# Side-chain edits in a minibinder against a bacterial RES family NAD+ phosphorylase

The target is a bacterial RES family NAD+ phosphorylase.

Target sequence: MAGFDPISVTHAEPSALDATGYRNQARGFDPRSGEGARRFGGRFNPPRSFPVLYLCTTRSCAIAELTRQADRQSIDVAQLLPRELPKVHADLTDVIDLTDDATLAARGIAAADVVRDDHRLTRQVGEAVYEQRLQAILTPSATGVDNVLAIFPENLAGSVLETELIEVWATIQDLGT

Starting binder sequence: KEEEFKKKIEEMKEKQDKKNFEEIYEELLKELKKEFKGDKEIFMKLQKEMILTFGDGDDDVDDLDDEFYNRD

The predicted pose of the binder on its target:
Amino acid sequence: MAGFDPISVTHAEPSALDATGYRNQARGFDPRSGEGARRFGGRFNPPRSFPVLYLCTTRSCAIAELTRQADRQSIDVAQLLPRELPKVHADLTDVIDLTDDATLAARGIAAADVVRDDHRLTRQVGEAVYEQRLQAILTPSATGVDNVLAIFPENLAGSVLETELIEVWATIQDLGT
Amino acid sequence: KEEEFKKKIEEMKEKQDKKNFEEIYEELLKELKKEFKGDKEIFMKLQKEMILTFGDGDDDVDDLDDEFYNRD
């Protein structure tokens, strides 16, 4: 922790982003709420904290994230099926972009720190960004496949997330294409 | 014992519908605490499997801390 200040991330120039994301989820959840992350935690938020909606920026990212979760638990990905794949559209105004090497370098953040399994640093970053009322963090996926967008629903200032269920993955074949 | 609990996870997954996640999760969590009291490693492994199987989304659950094990 010495030599890194998570709040320095909030000094980066936030950017607007007209985003489409994909959320691989178990059946029956509201793809706009971020309640699962509030309860169980995620990369940018501790358990029992604030809602975060984690979206993959591509379908391939969503498949890779599901596969990674199964692999890390040493279970067959088929055990996590069926899954829903809603598409979520967000018109964001204040996004901190951690996919930008110049931004990371200017803040003394190693690219590896953003995707490592130990979330203590990224959770401090997430808390700082959330507390400054910024809307989202764009970050590389830990799978190496495209990006993840971590949205803070409480900071959307009344903006609406639009959703459409576009796929249901019932079998392994559904993950292949 | 562990394998028997994994079968319970699969059975409850088949019974899950849109509105009963909290009920299923809390029921299984109570059983998990009862049957694996004193075995933190297995408890945390099975809890993570429950969250991935019928929890809310694809969050990185590998970073669950042991506060969940130690809660009343």

All structures are computed, and every effect on binding is a judgment drawn from how a predictive model rates the interface, not a measurement.

## 1. Binder position 49

The first mutant has leucine in place of Glu49, in helix 3, and shows a predicted gain over the start. The glutamate only grazes target Gln73, Ile75 and Gln79, whereas leucine rests against Gln73. This uncharged patch probably suits a nonpolar side chain better than a carboxylate. The mutant becomes the current lead.

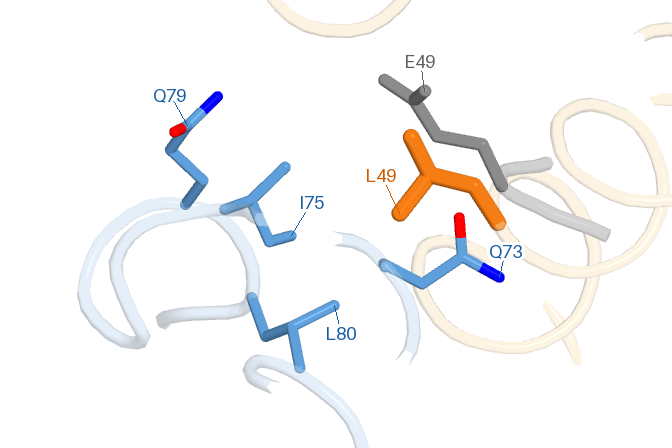
Leucine (orange) in place of Glu49 (gray), with target Gln73, Ile75, Gln79 and Leu80 (blue). Here and below, any dashes link polar atoms that lie close in one sampled model; the discussion ignores those that don't recur across predictions.

## 2. Binder positions 56 and 58

Alanine in place of Asp56 and glycine in place of Asp58, both in the loop after helix 3, are together expected to hurt. Ala56 stays against target Phe29 but gives up the aspartate's salt bridge and backbone hydrogen bond to Arg23, along with its contact with Gly36. Gly58 retains little of the packing against target Tyr54. Neither edit can be blamed individually, and the current lead stands.

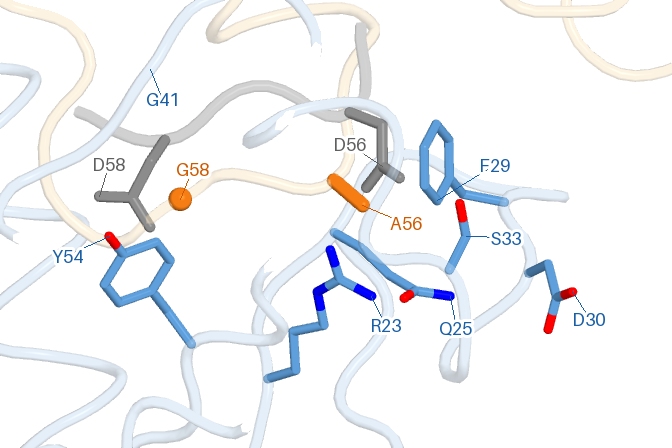
Alanine and glycine in place of Asp56 and Asp58, with target residues including Arg23, Phe29 and Tyr54.

## 3. Binder position 59

Valine in place of Asp59, in the loop, leaves the prediction essentially unchanged. The aspartate pairs with target Arg68 but lies near the like charge of Glu65; valine instead packs against target Gly36 and Phe40. Binder Lys45 and Leu49 lose their contacts with target Gln73, so gains and losses may cancel. The current lead is retained.

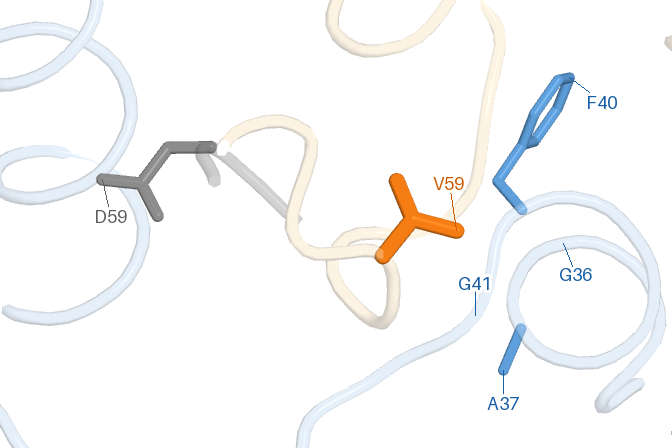
Valine in place of Asp59, with the old binder overlaid on the new pose near target Gly36, Ala37, Phe40 and Gly41.

## 4. Binder positions 56 and 64

A mutant with two loop edits, glycine in place of Asp56 and glutamate in place of Leu64, is inferior by the score. Gly56 keeps a backbone hydrogen bond to target Arg23 but has no side chain to pair with it or to cover Phe29. Glu64 abandons the leucine's contact with target Phe40. Reduced packing on either aromatic ring could account for the result, and both edits are dropped.

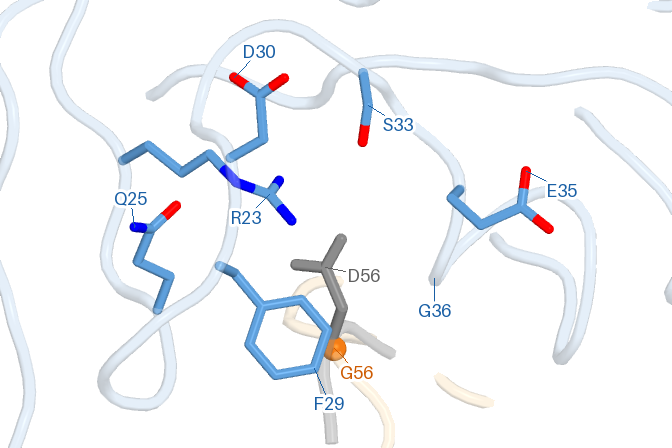
Glycine in place of Asp56, with target residues including Arg23, Phe29 and Gly36.

## 5. Binder positions 58 and 59

With glycine in place of Asp58 and valine in place of Asp59, the binder comes out ahead in the prediction. Val59 again trades charged neighbors for target Gly36 and Phe40, while Gly58 lies lightly against target Ala37, Gly41, Gly42 and Tyr54. Binder Lys13 and Gln16 also engage target Arg27.

Because valine alone is neutral, the glycine makes the difference in this setting, perhaps by letting the loop settle into a tight space. Both edits enter the current lead.

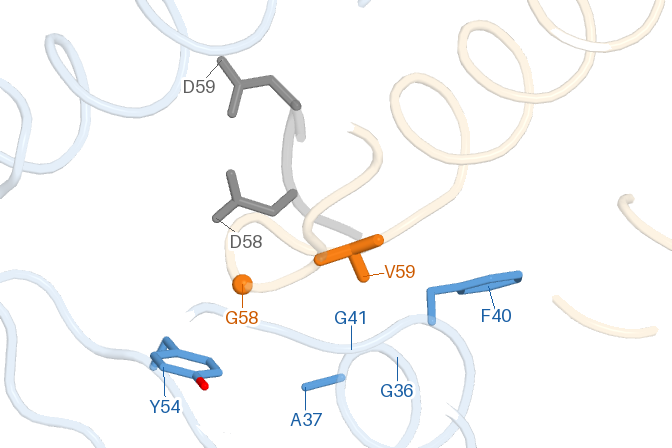
Glycine and valine in place of Asp58 and Asp59, with the old binder overlaid on the new pose near target Gly36, Phe40 and Tyr54.

## 6. Binder positions 49 and 68

Isoleucine in place of Leu49 and tyrosine in place of Phe68 produce no appreciable predicted change. Either aliphatic residue at position 49 contacts target Ile75. Near the binder's C terminus, Tyr68 exchanges packing against target Phe40, Pro47 and Arg48 for a hydrogen bond to Arg39, possibly an even trade. Neither edit is kept.

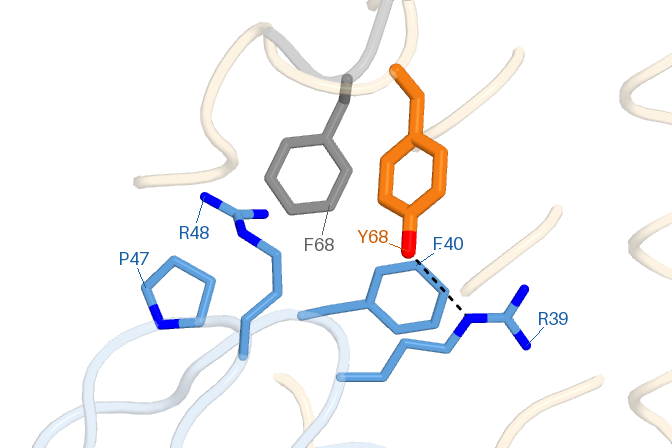
Tyrosine in place of Phe68, with target Arg39, Phe40, Pro47 and Arg48.

## 7. Binder positions 26 and 54

Threonine in place of Glu26 (helix 2), combined with leucine in place of Phe54 (helix 3), is predicted to destabilize the complex. The short, neutral threonine cannot reproduce the salt bridge to target Arg39. Both residues at position 54 merely skim target Ala26 and Phe29. The missing charge pair is a plausible cause, though it is not tested alone, and the mutant is set aside.

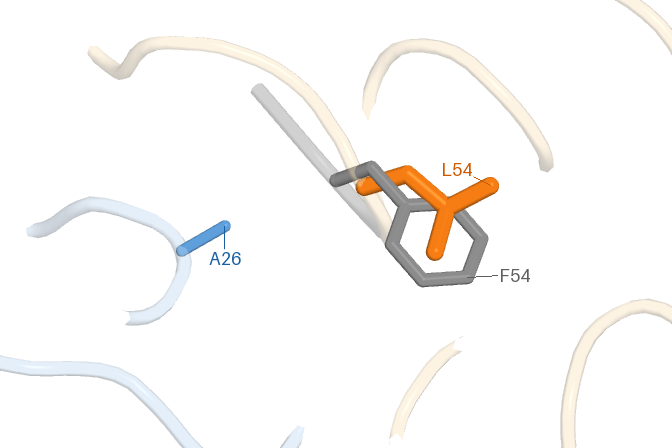
Leucine in place of Phe54, with target Ala26.

## 8. Binder positions 62 and 67

The loop mutant carrying asparagine in place of Asp62 and tryptophan in place of Glu67 scores about level with the current lead. Salt bridges to target Arg72 and Arg48 disappear, but Asn62 hydrogen-bonds to the former and Trp67 lies against the latter. These arginines appear to accept neutral partners. The edits are not carried forward.

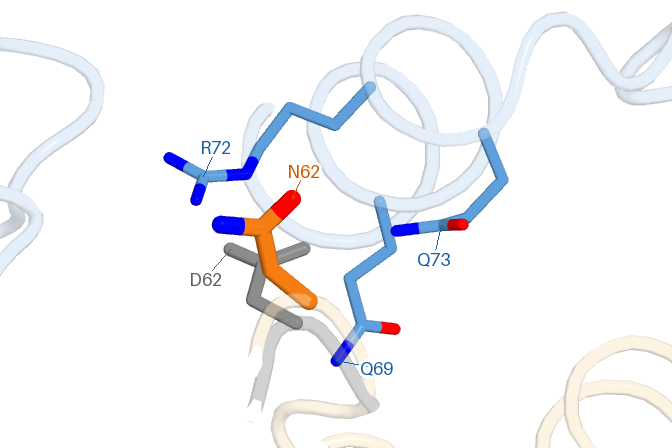
Asparagine in place of Asp62, with target Gln69, Arg72 and Gln73.

## 9. Binder positions 16 and 56

Alanine in place of Gln16 (helix 1) and glycine in place of Asp56 give a predicted loss. Ala16 scarcely reaches target Arg27, which also loses its bonds to binder Lys13 and Asp17. Gly56 forfeits the salt bridge to target Arg23 and the packing against Arg23 and Gln25. Both truncations thin the contacts with one target loop, which may explain the result. Neither is retained.

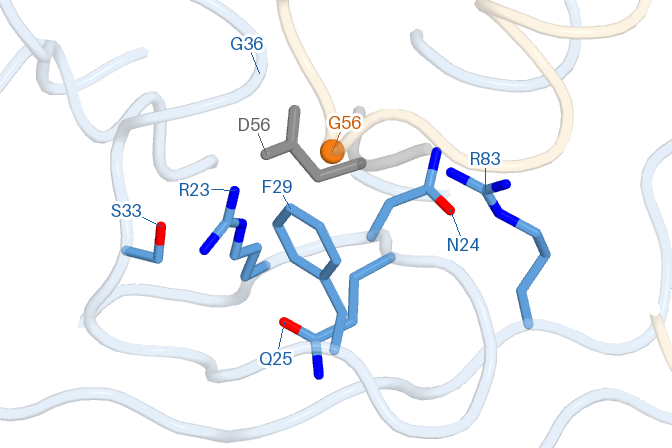
Glycine in place of Asp56, with target residues including Arg23, Asn24 and Gln25.

## 10. Binder positions 56 and 67

Combining alanine in place of Asp56 with tyrosine in place of Glu67 yields a mutant that is superior by the score. Each edit replaces a salt bridge with packing: Ala56 nestles against target Arg23, Gln25 and Phe29, and Tyr67 against target Arg48. Both join the current lead, with their separate contributions unresolved.

Unlike glycine, alanine offers a methyl group and restrains the backbone. Its different showing in mutant 2 may reflect the partner edit or the loop's altered sequence, which now includes Val59.

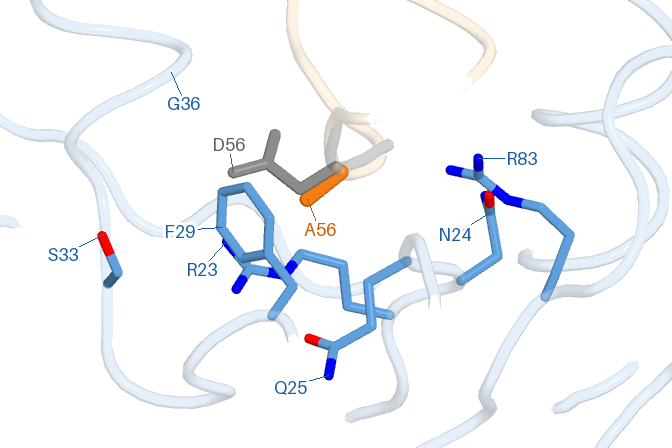
Alanine in place of Asp56, with target residues including Arg23, Gln25 and Phe29.

## 11. Binder positions 17 and 49

With glutamate in place of Asp17 (helix 1) and phenylalanine in place of Leu49, the design comes out behind in the prediction. Glu17 forms a salt bridge to target Arg27, which the aspartate only brushes here. Phe49 extends the leucine's contact with target Ile75 to Gln79 and Leu80. These added contacts do not explain the outcome, and the current lead is unchanged.

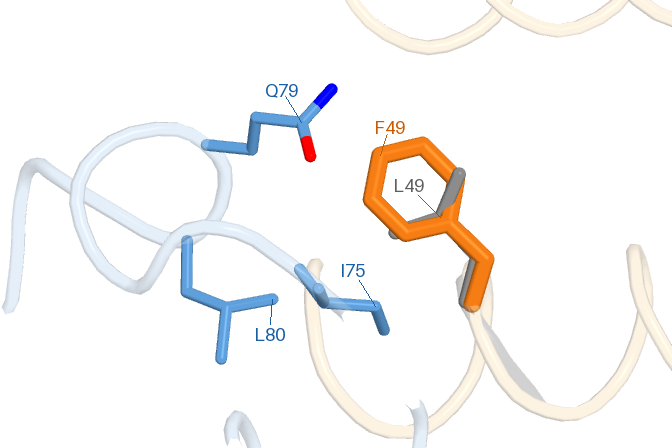
Phenylalanine in place of Leu49, with target Ile75, Gln79 and Leu80.

## 12. Binder position 21

Proline in place of Phe21, in helix 2, is predicted to stabilize the complex. Phenylalanine contacts target Phe29 and Phe40, whereas proline fits against Ala26, Gly28 and Phe29. Binder Glu22 also gains contact with target Phe29, although binder Leu64 eases away from target Phe40. Proline is often tolerated at the start of a helix, and its compact ring may match this target loop more closely. The mutant becomes the current lead.

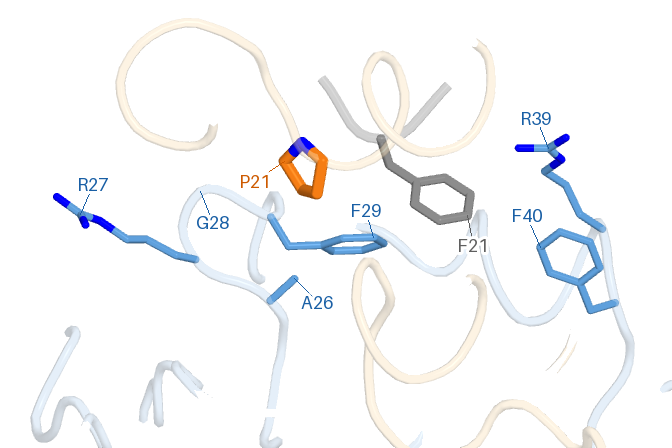
Proline in place of Phe21, with target residues including Ala26, Gly28, Phe29 and Phe40.

## 13. Binder positions 22 and 60

Lysine in place of Glu22 (helix 2) and glutamate in place of Asp60 (loop) bring a large predicted loss. Lys22 loses contact with target Phe29. Asp60 bonds to target Gly41, His119 and Arg123, but the longer glutamate pairs with Arg43 and approaches the negative charge of target Glu65. The whole binder shifts, shedding contacts at Pro21 and Leu49. Side-chain length at position 60 may be critical, although the charge reversal at 22 could also contribute. Both edits are discarded.

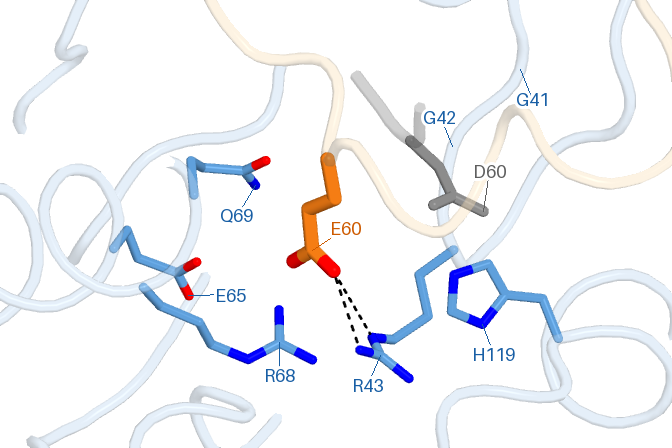
Glutamate in place of Asp60, with target residues including Gly41, Arg43, Glu65 and His119.

## 14. Binder position 64

Serine in place of Leu64 is expected to hurt binding. The leucine now makes only glancing contact with target Phe40, and serine has no lasting target contact. Nearby salt bridges rearrange: binder Asp60 leaves target Arg123 for Arg68 and Arg72, and binder Asp62 loses its pairing with Arg72. Leucine may therefore help position the loop, and it stays in the current lead.

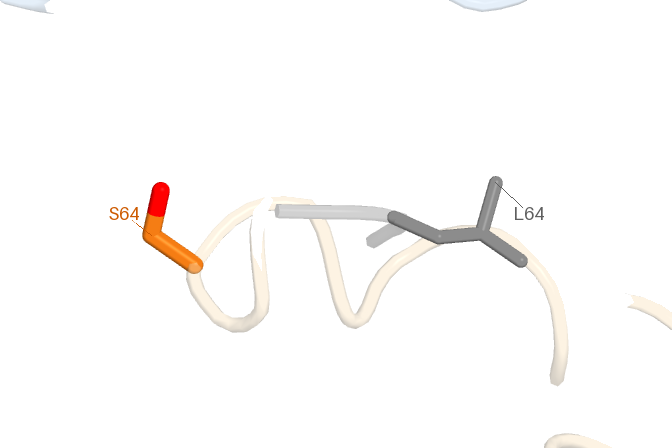
Serine in place of Leu64, with the old binder overlaid on the new pose and no target residue near enough to draw.

## 15. Binder positions 54 and 65

The mutant with tryptophan in place of Phe54 and glutamate in place of Asp65 is far inferior by the score. Position 54 remains at the fringe of target Ala26 and Phe29, while Glu65, in the loop, loses the salt bridge to target Arg48 despite keeping its charge. That loss may contribute, but the contacts do not readily explain so large an effect. Neither edit is adopted.

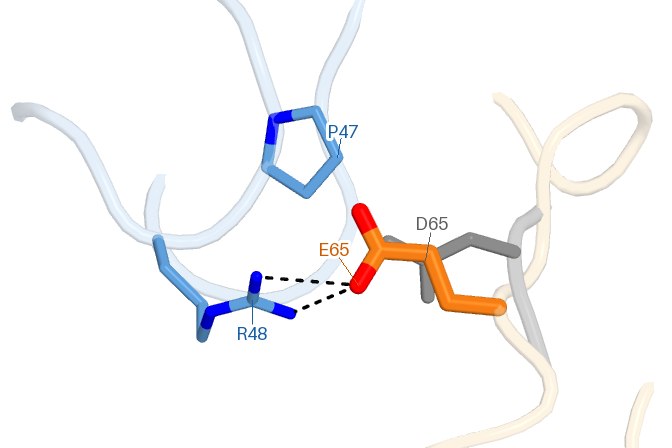
Glutamate in place of Asp65, with target Pro47 and Arg48.

## 16. Binder positions 54 and 58

Isoleucine in place of both Phe54 and Gly58 is predicted to destabilize the complex severely. Contacts at position 54 remain marginal. Gly58 lies close to target Gly41, Gly42, Arg43 and Tyr54, whereas Ile58 finds no stable partner, and binder Pro21, Glu22 and Thr53 also lose contacts. A bulky, branched residue may prevent a loop shape that glycine permits, though an effect of Ile54 cannot be excluded. The current lead holds.

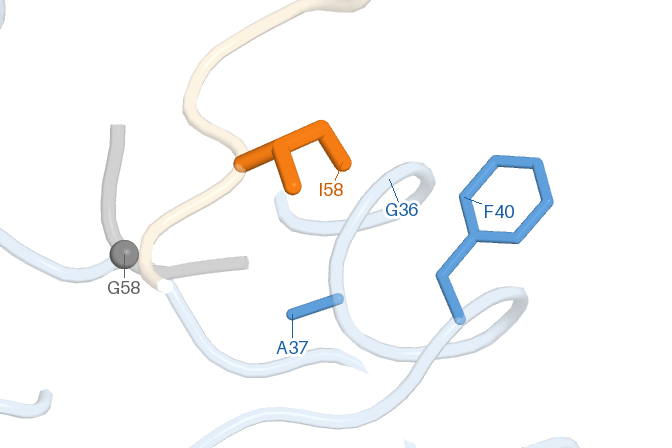
Isoleucine in place of Gly58, with the old binder overlaid on the new pose near target Gly36, Ala37 and Phe40.

## 17. Binder position 17

Serine in place of Asp17 is about neutral in the prediction. In the current lead the aspartate forms a salt bridge to target Arg27; serine lets it go, while binder Pro21 gains contact with that arginine. The bridge appears dispensable or compensated, and the edit is not kept.

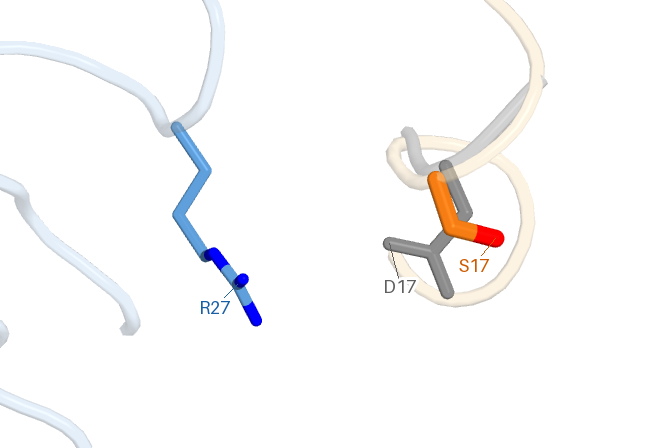
Serine in place of Asp17, with target Arg27.

## Final design and target preferences

Mutant 12 is the best overall, with a confidently modelled interface and a large predicted gain over the start. It carries the edits to Pro21, Leu49, Ala56, Gly58, Val59 and Tyr67.

Final binder sequence: KEEEFKKKIEEMKEKQDKKNPEEIYEELLKELKKEFKGDKEIFMKLQKLMILTFGAGGVDVDDLDDYFYNRD

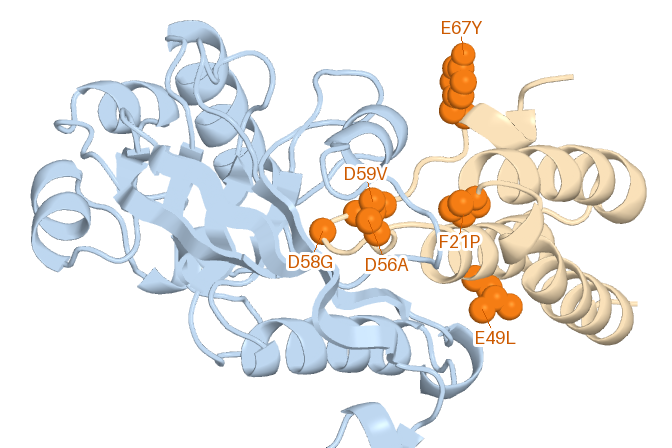
The final complex, with the target pale blue, the binder pale orange and side chains that differ from the start as orange spheres.

The predictions favor compact nonpolar residues around the target's Phe29 and Phe40: proline at binder position 21 and, in combination with other edits, alanine at 56 and valine at 59 beside glycine at 58. Binder Tyr25, Ile51 and Phe68 add further packing on target Phe40. A second patch, at target Ile75 and Leu80, takes aliphatic side chains from binder positions 49 and 52. Between these regions, the backbone of binder residues 52, 53, 55 and 57 makes hydrogen bonds with target Arg83, Ala26 and Asn24.

Around this core, the favored design pairs binder Glu26, Asp60, Asp62 and Asp65 with target Arg39, Arg123, Arg72 and Arg48, respectively. Not every arginine needs an acid, since neutral residues are tolerated at binder positions 17 and 62, and aromatic ones at 67.

The predictions argue against a polar residue in place of Leu64. With less certainty, because the edits come in pairs, they also disfavor glycine at 56, bulk at 58, lengthening Asp60 or Asp65, lysine at 22, threonine at 26, phenylalanine at 49 and replacement of Phe54. Overall, they favor a closely fitting loop with well-placed charges over simply adding contacts.